The target was a homeodomain-like domain-containing protein from Hyphomicrobiales.

Target sequence: MKAQPITLSEAARLELEQWMQTASPDEQVRAQCILLAAAGARNNAISETMNLSQQAVGKWRKRYADMGLEGIKEPRRGRLPKFGADTVEQVVSLRFAHRSPGEPGTSWSIRKLARTSGMSFRTVQKIVKTAANQRPNS

Starting nanobody, numbered sequentially along the chain: QVKLEESGGGLVQAGGSLRLSCAASGSTYLIKKMGWFRQAPGKEREFVADIKVVGGSTYYADSVKGRFTIYRDNYKNTVYLQMNSLKPEDTAVYYCNAKGVVNGEEYWGQGTQVTVSS

Structure prediction before any mutation:
Amino acid sequence: MKAQPITLSEAARLELEQWMQTASPDEQVRAQCILLAAAGARNNAISETMNLSQQAVGKWRKRYADMGLEGIKEPRRGRLPKFGADTVEQVVSLRFAHRSPGEPGTSWSIRKLARTSGMSFRTVQKIVKTAANQRPNS
Amino acid sequence: QVKLEESGGGLVQAGGSLRLSCAASGSTYLIKKMGWFRQAPGKEREFVADIKVVGGSTYYADSVKGRFTIYRDNYKNTVYLQMNSLKPEDTAVYYCNAKGVVNGEEYWGQGTQVTVSS
């Protein structure tokens, strides 16, 4: 399946190159994928060079084609994640909740928490791991 | 276009050390790996070491393993070659080389002379 070509105007190329200078390491990778695609690199060459799956390369190409620079930016630092602080606290509460008498003995799995919260599996994993590290061992 | 500028060559006694630098400028997003070749008088240009821009994996010619170390500063688009335990046979012009992602393009610096006296 052929990836759609990306054509960058001179102005768009300069914008992307200038933005990269202040972008995060992950954002720089995404920008470089776009610049390489515009220079004629195929997805498999970009994938090999950038140590990304071809699916990831295709994702960033599509997001850029759809939304430009905004499609490849990370959420701003200091902003709450897509899920509010209450959602994060809820995930932690459910993961470490004590069972009530009469309830099934099943604890909330990472997968169940992800499904219920709308967070990715990896996001929930990180939240739970961080919370576990902060809890006293008893 | 990619431009490469070497520095750090010079004269050194056997057993000594030098550090070469190569700064890349221009469309540096085209570069997938950077490295060094060298050419002694009357010999063919030979590979010394390279490093991938992403991931930082390195590869060395057998003749320099354990003595030379290649490393990279991503923020400056600069590659360094630390050369220790230098021998007279290391005497050569050292060329920075960059290999591009698109169409196998290669970029070369002007070279810097390294001379190791006995």

All structures and binding changes described here were computed predictions, not laboratory measurements.

## Variant 1: p.Tyr29Met+p.Gly55Ser

Following p.Tyr29Met+p.Gly55Ser, the target was predicted to be bound far worse than by the reference, initially the starting nanobody. Tyr29 in CDR1 had rested against the target's helical residues Glu17, Gln32 and Leu35, with a backbone hydrogen bond to Gln32. Gly55 in CDR2 had only grazed target Asn51. The variant could not be placed reliably. Losing the aromatic ring was a plausible cause, but the two edits were not separated.

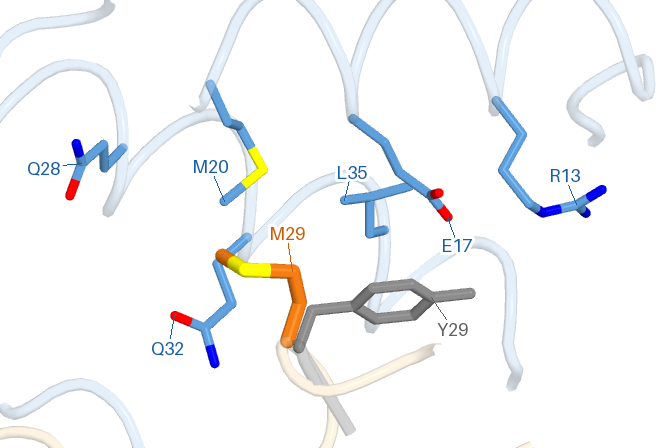
The p.Tyr29Met edit laid onto the reference pose near target Glu17, Gln32 and Leu35, with the old side chain gray, the new one orange and target residues blue. These views use one predicted model apiece and draw its polar contacts as dashes; the text counts only contacts that most of the models share.

## Variant 2: p.Val54Phe

Basically, p.Val54Phe pushed predicted binding downward. Val54 in CDR2 had lain against target Met50 and Asn51, where a helix gives way to a loop. With phenylalanine there, the binding position became uncertain, perhaps because the ring fitted less well than compact valine.

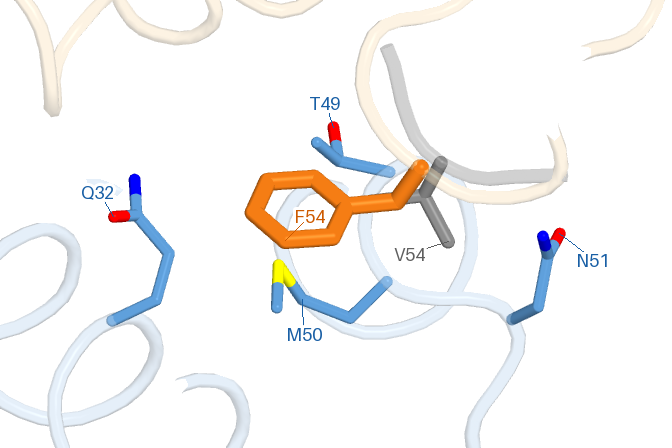
The p.Val54Phe edit near target Met50 and Asn51.

## Variant 3: p.Val54Ala+p.Val101Phe

When placed in the reference, p.Val54Ala+p.Val101Phe shifted predicted binding unfavorably. Val101 in CDR3 had nestled against target Leu36, Ala45 and Thr49. No dependable pose emerged. Alanine may have offered too little surface at 54, or phenylalanine too much bulk at 101.

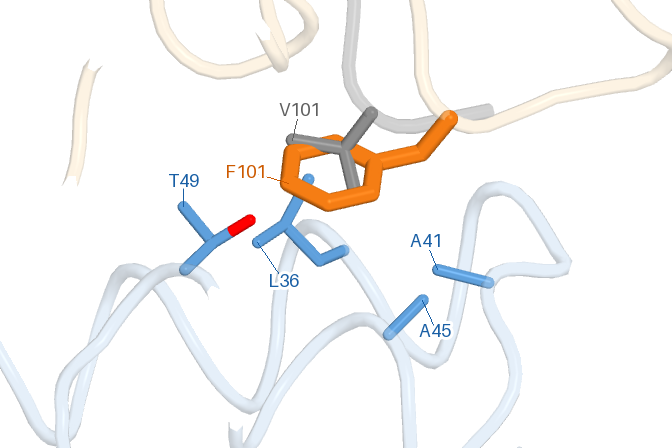
The p.Val101Phe edit near target Leu36, Ala45 and Thr49.

## Variant 4: p.Leu30Phe

Following p.Leu30Phe, predicted binding was far weaker than the reference's. Leu30 in CDR1 had only brushed target Leu36 and Ala39, yet the variant had no convincing pose. Such light contacts did not explain the loss; leucine may have helped to shape its own loop.

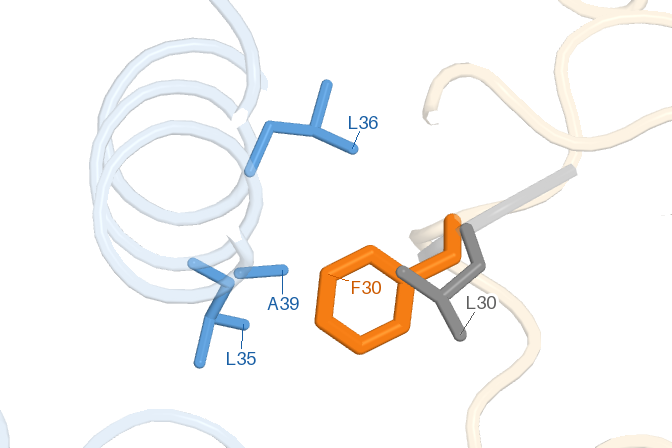
The p.Leu30Phe edit laid onto the reference pose near target Leu36 and Ala39.

## Variant 5: p.Lys32Glu

Basically, p.Lys32Glu left predicted binding about where it was. The binder's Lys32 in CDR1 had just reached target Thr49. Glutamate sat more closely against it, while binder Val102 in CDR3 lost touch with target Ala41. Charge seemed to matter little beside this neutral threonine. The edit was not kept.

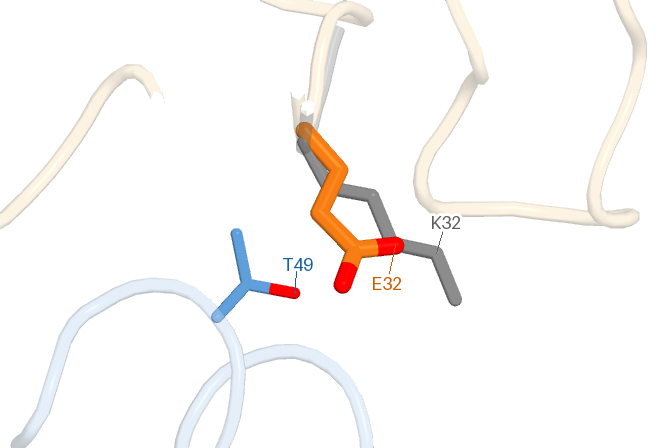
The p.Lys32Glu edit beside target Thr49.

## Variant 6: p.Tyr29Leu

When placed in the reference, p.Tyr29Leu lowered predicted binding sharply and left the pose uncertain. Leucine is hydrophobic but lacks the broad, flat face that tyrosine had laid against target Glu17, Gln32 and Leu35. This lone edit suggested that hydrophobicity was not enough here.

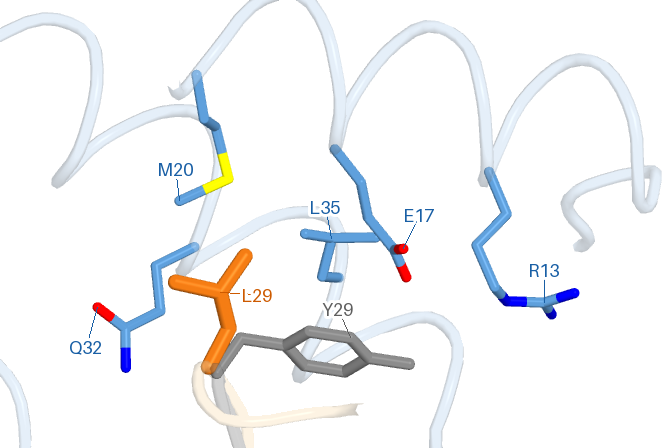
The p.Tyr29Leu edit laid onto the reference pose near target Glu17, Gln32 and Leu35.

## Variant 7: p.Val101Trp

Following p.Val101Trp, the target was expected to be bound far worse than by the reference. No reliable complex was modelled. The space that valine had filled among target Leu36, Ala45 and Thr49 was probably too small for an indole, consistent with the earlier phenylalanine variant.

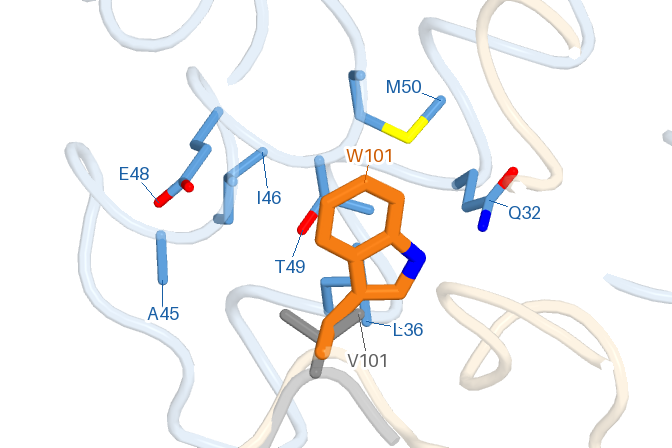
The p.Val101Trp edit laid onto the reference pose near target Leu36, Ala45 and Thr49.

## Variant 8: p.Ser27Lys+p.Tyr29Trp

Basically, p.Ser27Lys+p.Tyr29Trp pushed predicted binding upward, and this variant became the reference. Trp29 kept tyrosine's contacts, extended to target Leu36 and Ala39, and hydrogen-bonded to Glu17. An indole suits such a mixed surface, offering both a wide nonpolar face and an NH donor. In the same loop, Ser27 had made no lasting contact, whereas Lys27 lay against target Arg13 despite their shared positive charge. Tryptophan looked the likelier contributor, but neither edit was tested alone.

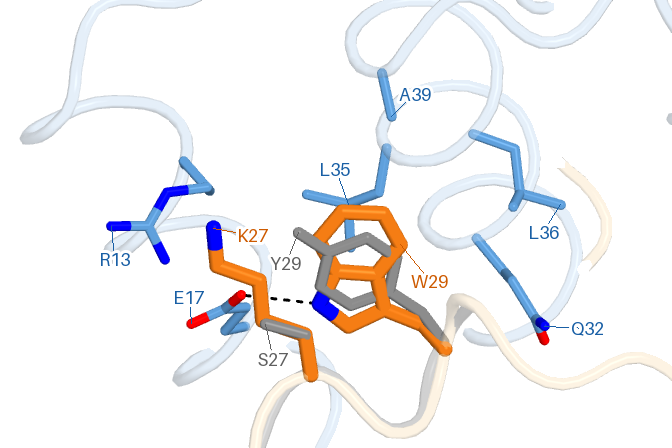
The p.Ser27Lys+p.Tyr29Trp edits near target Arg13, Glu17, Gln32, Leu35, Leu36 and Ala39.

## Variant 9: p.Lys99Arg+p.Gly104Asp

When placed in the reference, p.Lys99Arg+p.Gly104Asp shifted predicted binding favorably, and both edits were carried forward. Neither CDR3 position touched the target consistently before or after, so contacts did not explain the gain. Replacing a flexible glycine might have steadied the loop.

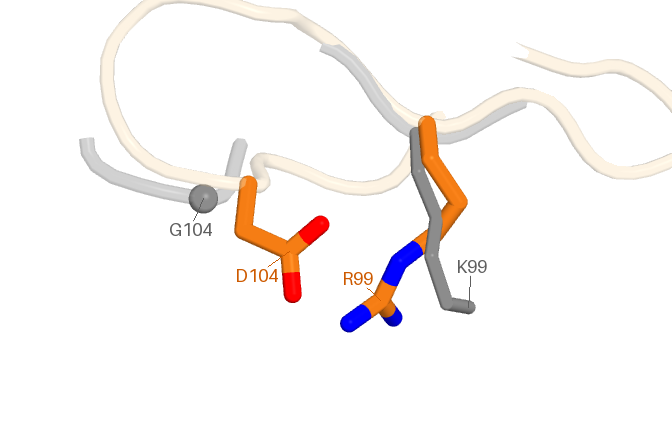
The p.Lys99Arg+p.Gly104Asp edits, with no target residue close enough to draw.

## Variant 10: p.Val101Ala+p.Val102Ser

Following p.Val101Ala+p.Val102Ser, predicted binding fell far below the reference's. Val101 had covered target Leu36, Ala45 and Thr49, and Val102 had touched Ala39. The variant lacked a trustworthy pose, probably because the smaller side chains, one of them polar, together removed much of CDR3's nonpolar contact surface.

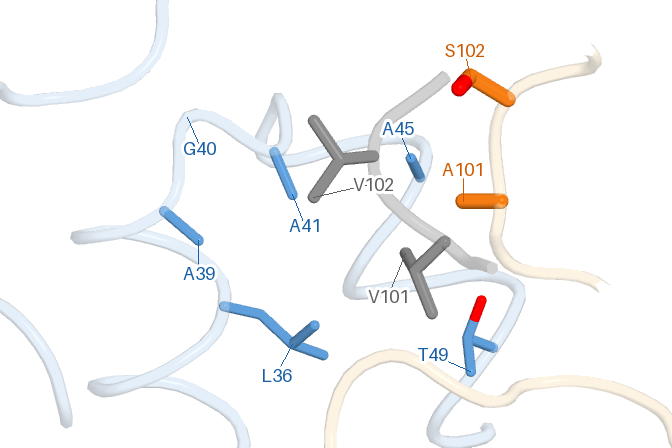
The p.Val101Ala+p.Val102Ser edits laid onto the reference pose near target Leu36, Ala39, Ala45 and Thr49.

## Variant 11: p.Gly55Ile

Basically, p.Gly55Ile raised predicted binding, giving a new reference. Glycine had scarcely reached Asn51 in the target's loop, whereas isoleucine settled against it. This added contact probably accounted for the gain: even a polar residue offers surface for a nonpolar side chain to lean on.

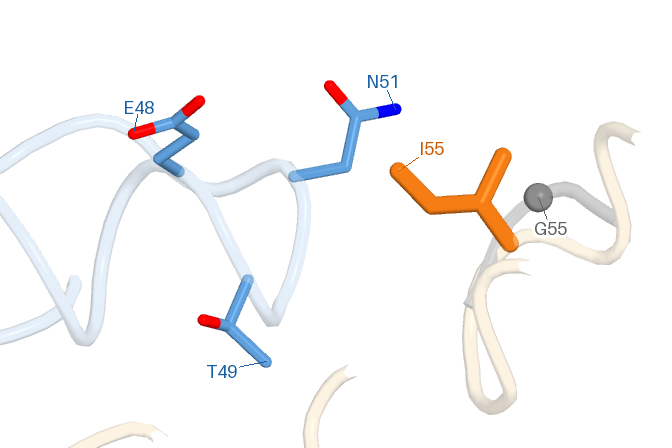
The p.Gly55Ile edit near target Glu48, Thr49 and Asn51.

## Variant 12: p.Val101Ile+p.Val102Leu

When placed in the reference, p.Val101Ile+p.Val102Leu greatly weakened predicted binding. Ile101 kept target Leu36 and Thr49 but lost Ala45, while Leu102 met Ala39 and Ala41 as valine had. The binder moved, its Lys32 leaving target Thr49 and its Tyr75 reaching target Pro25. Modest extra bulk seemed enough to unseat it.

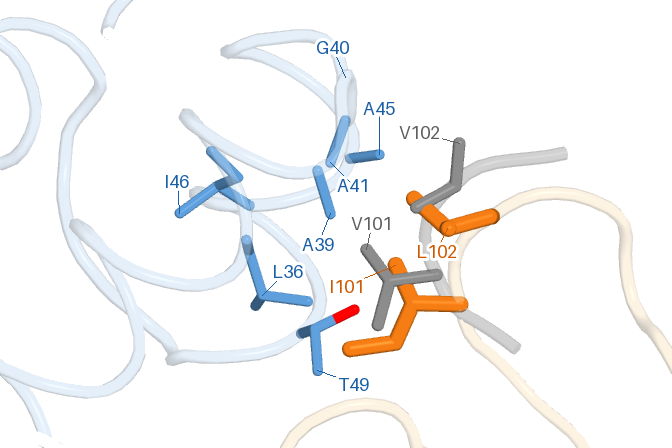
The p.Val101Ile+p.Val102Leu edits near target Leu36, Ala39, Ala41, Ala45 and Thr49.

## Variant 13: p.Val102Phe

Following p.Val102Phe, the target was predicted to be bound far worse than by the reference. The ring added target Gly40 to valine's contacts with Ala39 and Ala41. However, the pose changed, pulling binder Val101 off target Ala45 and binder Lys32 off Thr49. A local gain apparently came at the cost of the surrounding fit.

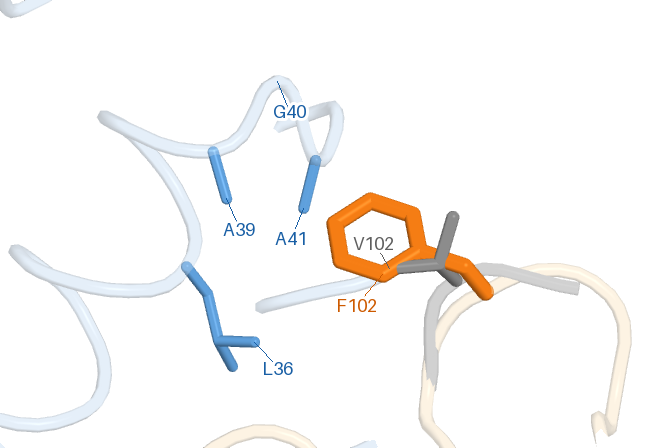
The p.Val102Phe edit near target Ala39, Gly40 and Ala41, with the old binder laid onto the new pose.

## Variant 14: p.Trp29Tyr+p.Val102Ile

Basically, p.Trp29Tyr+p.Val102Ile pushed predicted binding downward. Returning to tyrosine gave up the hydrogen bond to target Glu17 and the contacts with Leu36 and Ala39. Ile102 retained Ala39 and Ala41, but the binder shifted. Either edit could have contributed.

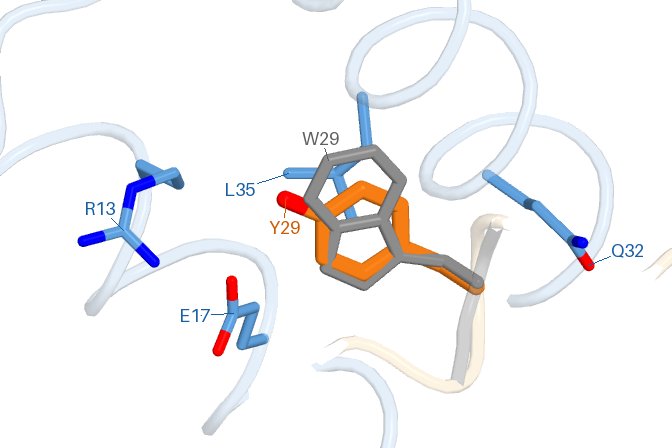
The p.Trp29Tyr edit near target Glu17, Gln32 and Leu35, with the old binder laid onto the new pose.

## Variant 15: p.Trp29Phe+p.Leu30Pro

When placed in the reference, p.Trp29Phe+p.Leu30Pro cut predicted binding steeply and yielded no credible pose. Phenylalanine could not donate tryptophan's hydrogen bond to target Glu17. Proline, replacing a leucine at the fringe of target Leu36 and Ala39, may have distorted CDR1. Their effects could not be separated.

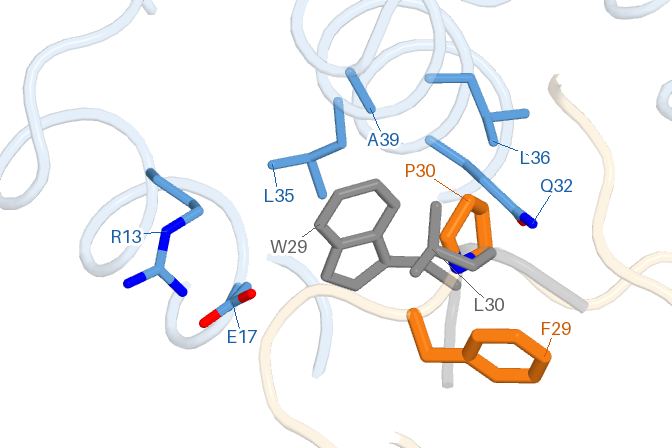
The p.Trp29Phe+p.Leu30Pro edits laid onto the reference pose near target Glu17, Gln32, Leu36 and Ala39.

## Variant 16: p.Ile55Met+p.Val101Ile

Following p.Ile55Met+p.Val101Ile, predicted binding was far poorer than the reference's. Met55 still met target Asn51, and Ile101 still met Leu36, Ala45 and Thr49, although binder Lys32 lost Thr49. So small a change in contacts did not readily explain the drop, though the other Ile101 variant had also fared badly.

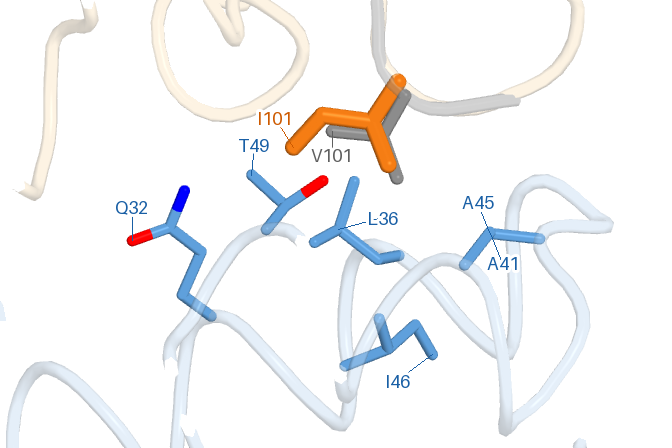
The p.Val101Ile edit near target Leu36, Ala45 and Thr49.

## Variant 17: p.Trp29Ile

Basically, p.Trp29Ile drove predicted binding far downward. Isoleucine kept only target Gln32, including the backbone hydrogen bond, and lost Glu17, Leu35, Leu36 and Ala39. Binder Lys27 also no longer had its charge near target Arg13. The backbone bond was apparently insufficient without a ring spanning the helical surface.

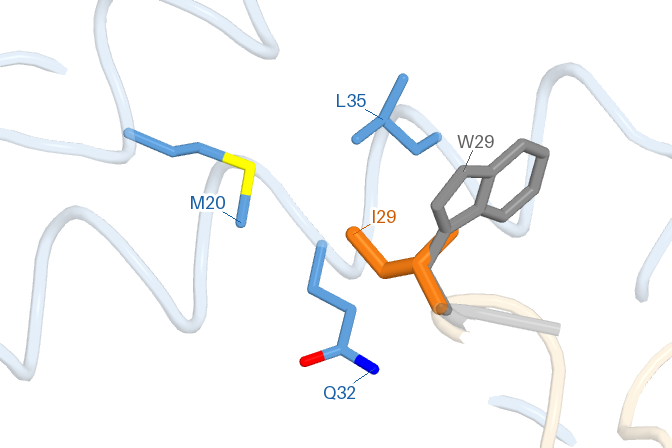
The p.Trp29Ile edit near target Met20, Gln32 and Leu35, with the old binder laid onto the new pose.

## What the predictions favored

The best design was variant 11, carrying p.Ser27Lys+p.Tyr29Trp+p.Gly55Ile+p.Lys99Arg+p.Gly104Asp. It was predicted to bind far better than the starting nanobody, with a confidently modelled interface.

Final sequence: QVKLEESGGGLVQAGGSLRLSCAASGKTWLIKKMGWFRQAPGKEREFVADIKVVIGSTYYADSVKGRFTIYRDNYKNTVYLQMNSLKPEDTAVYYCNARGVVNDEEYWGQGTQVTVSS

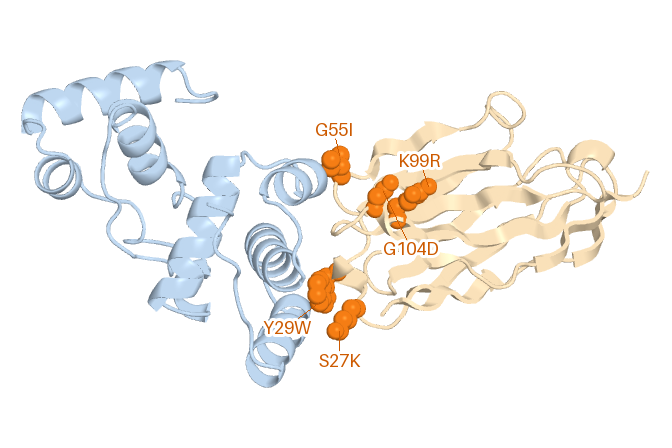
The whole final complex, with the target pale blue, the binder pale orange and side chains differing from the start as orange spheres.

The predictions favored a large aromatic at binder position 29, preferably tryptophan, covering target Gln32, Leu35, Leu36 and Ala39 and hydrogen-bonding to Glu17. In CDR3 they favored compact valines: Val101 against target Leu36, Ala45 and Thr49, and Val102 against Ala39 and Ala41. In CDR2 they favored Val54 on target Met50 and Ile55 on Asn51.

Binder position 32 accepted either charge beside target Thr49 in the starting background. Lys27, Arg99 and Asp104 arrived in paired edits, so their individual value remained unknown.

The predictions argued against non-aromatic residues at 29, replacing Leu30 with phenylalanine or proline, and phenylalanine at 54. Every variant that enlarged or shrank the valines at 101 and 102 also fared worse, so added bulk was best reserved for positions 29 and 55, where the target appeared to have room.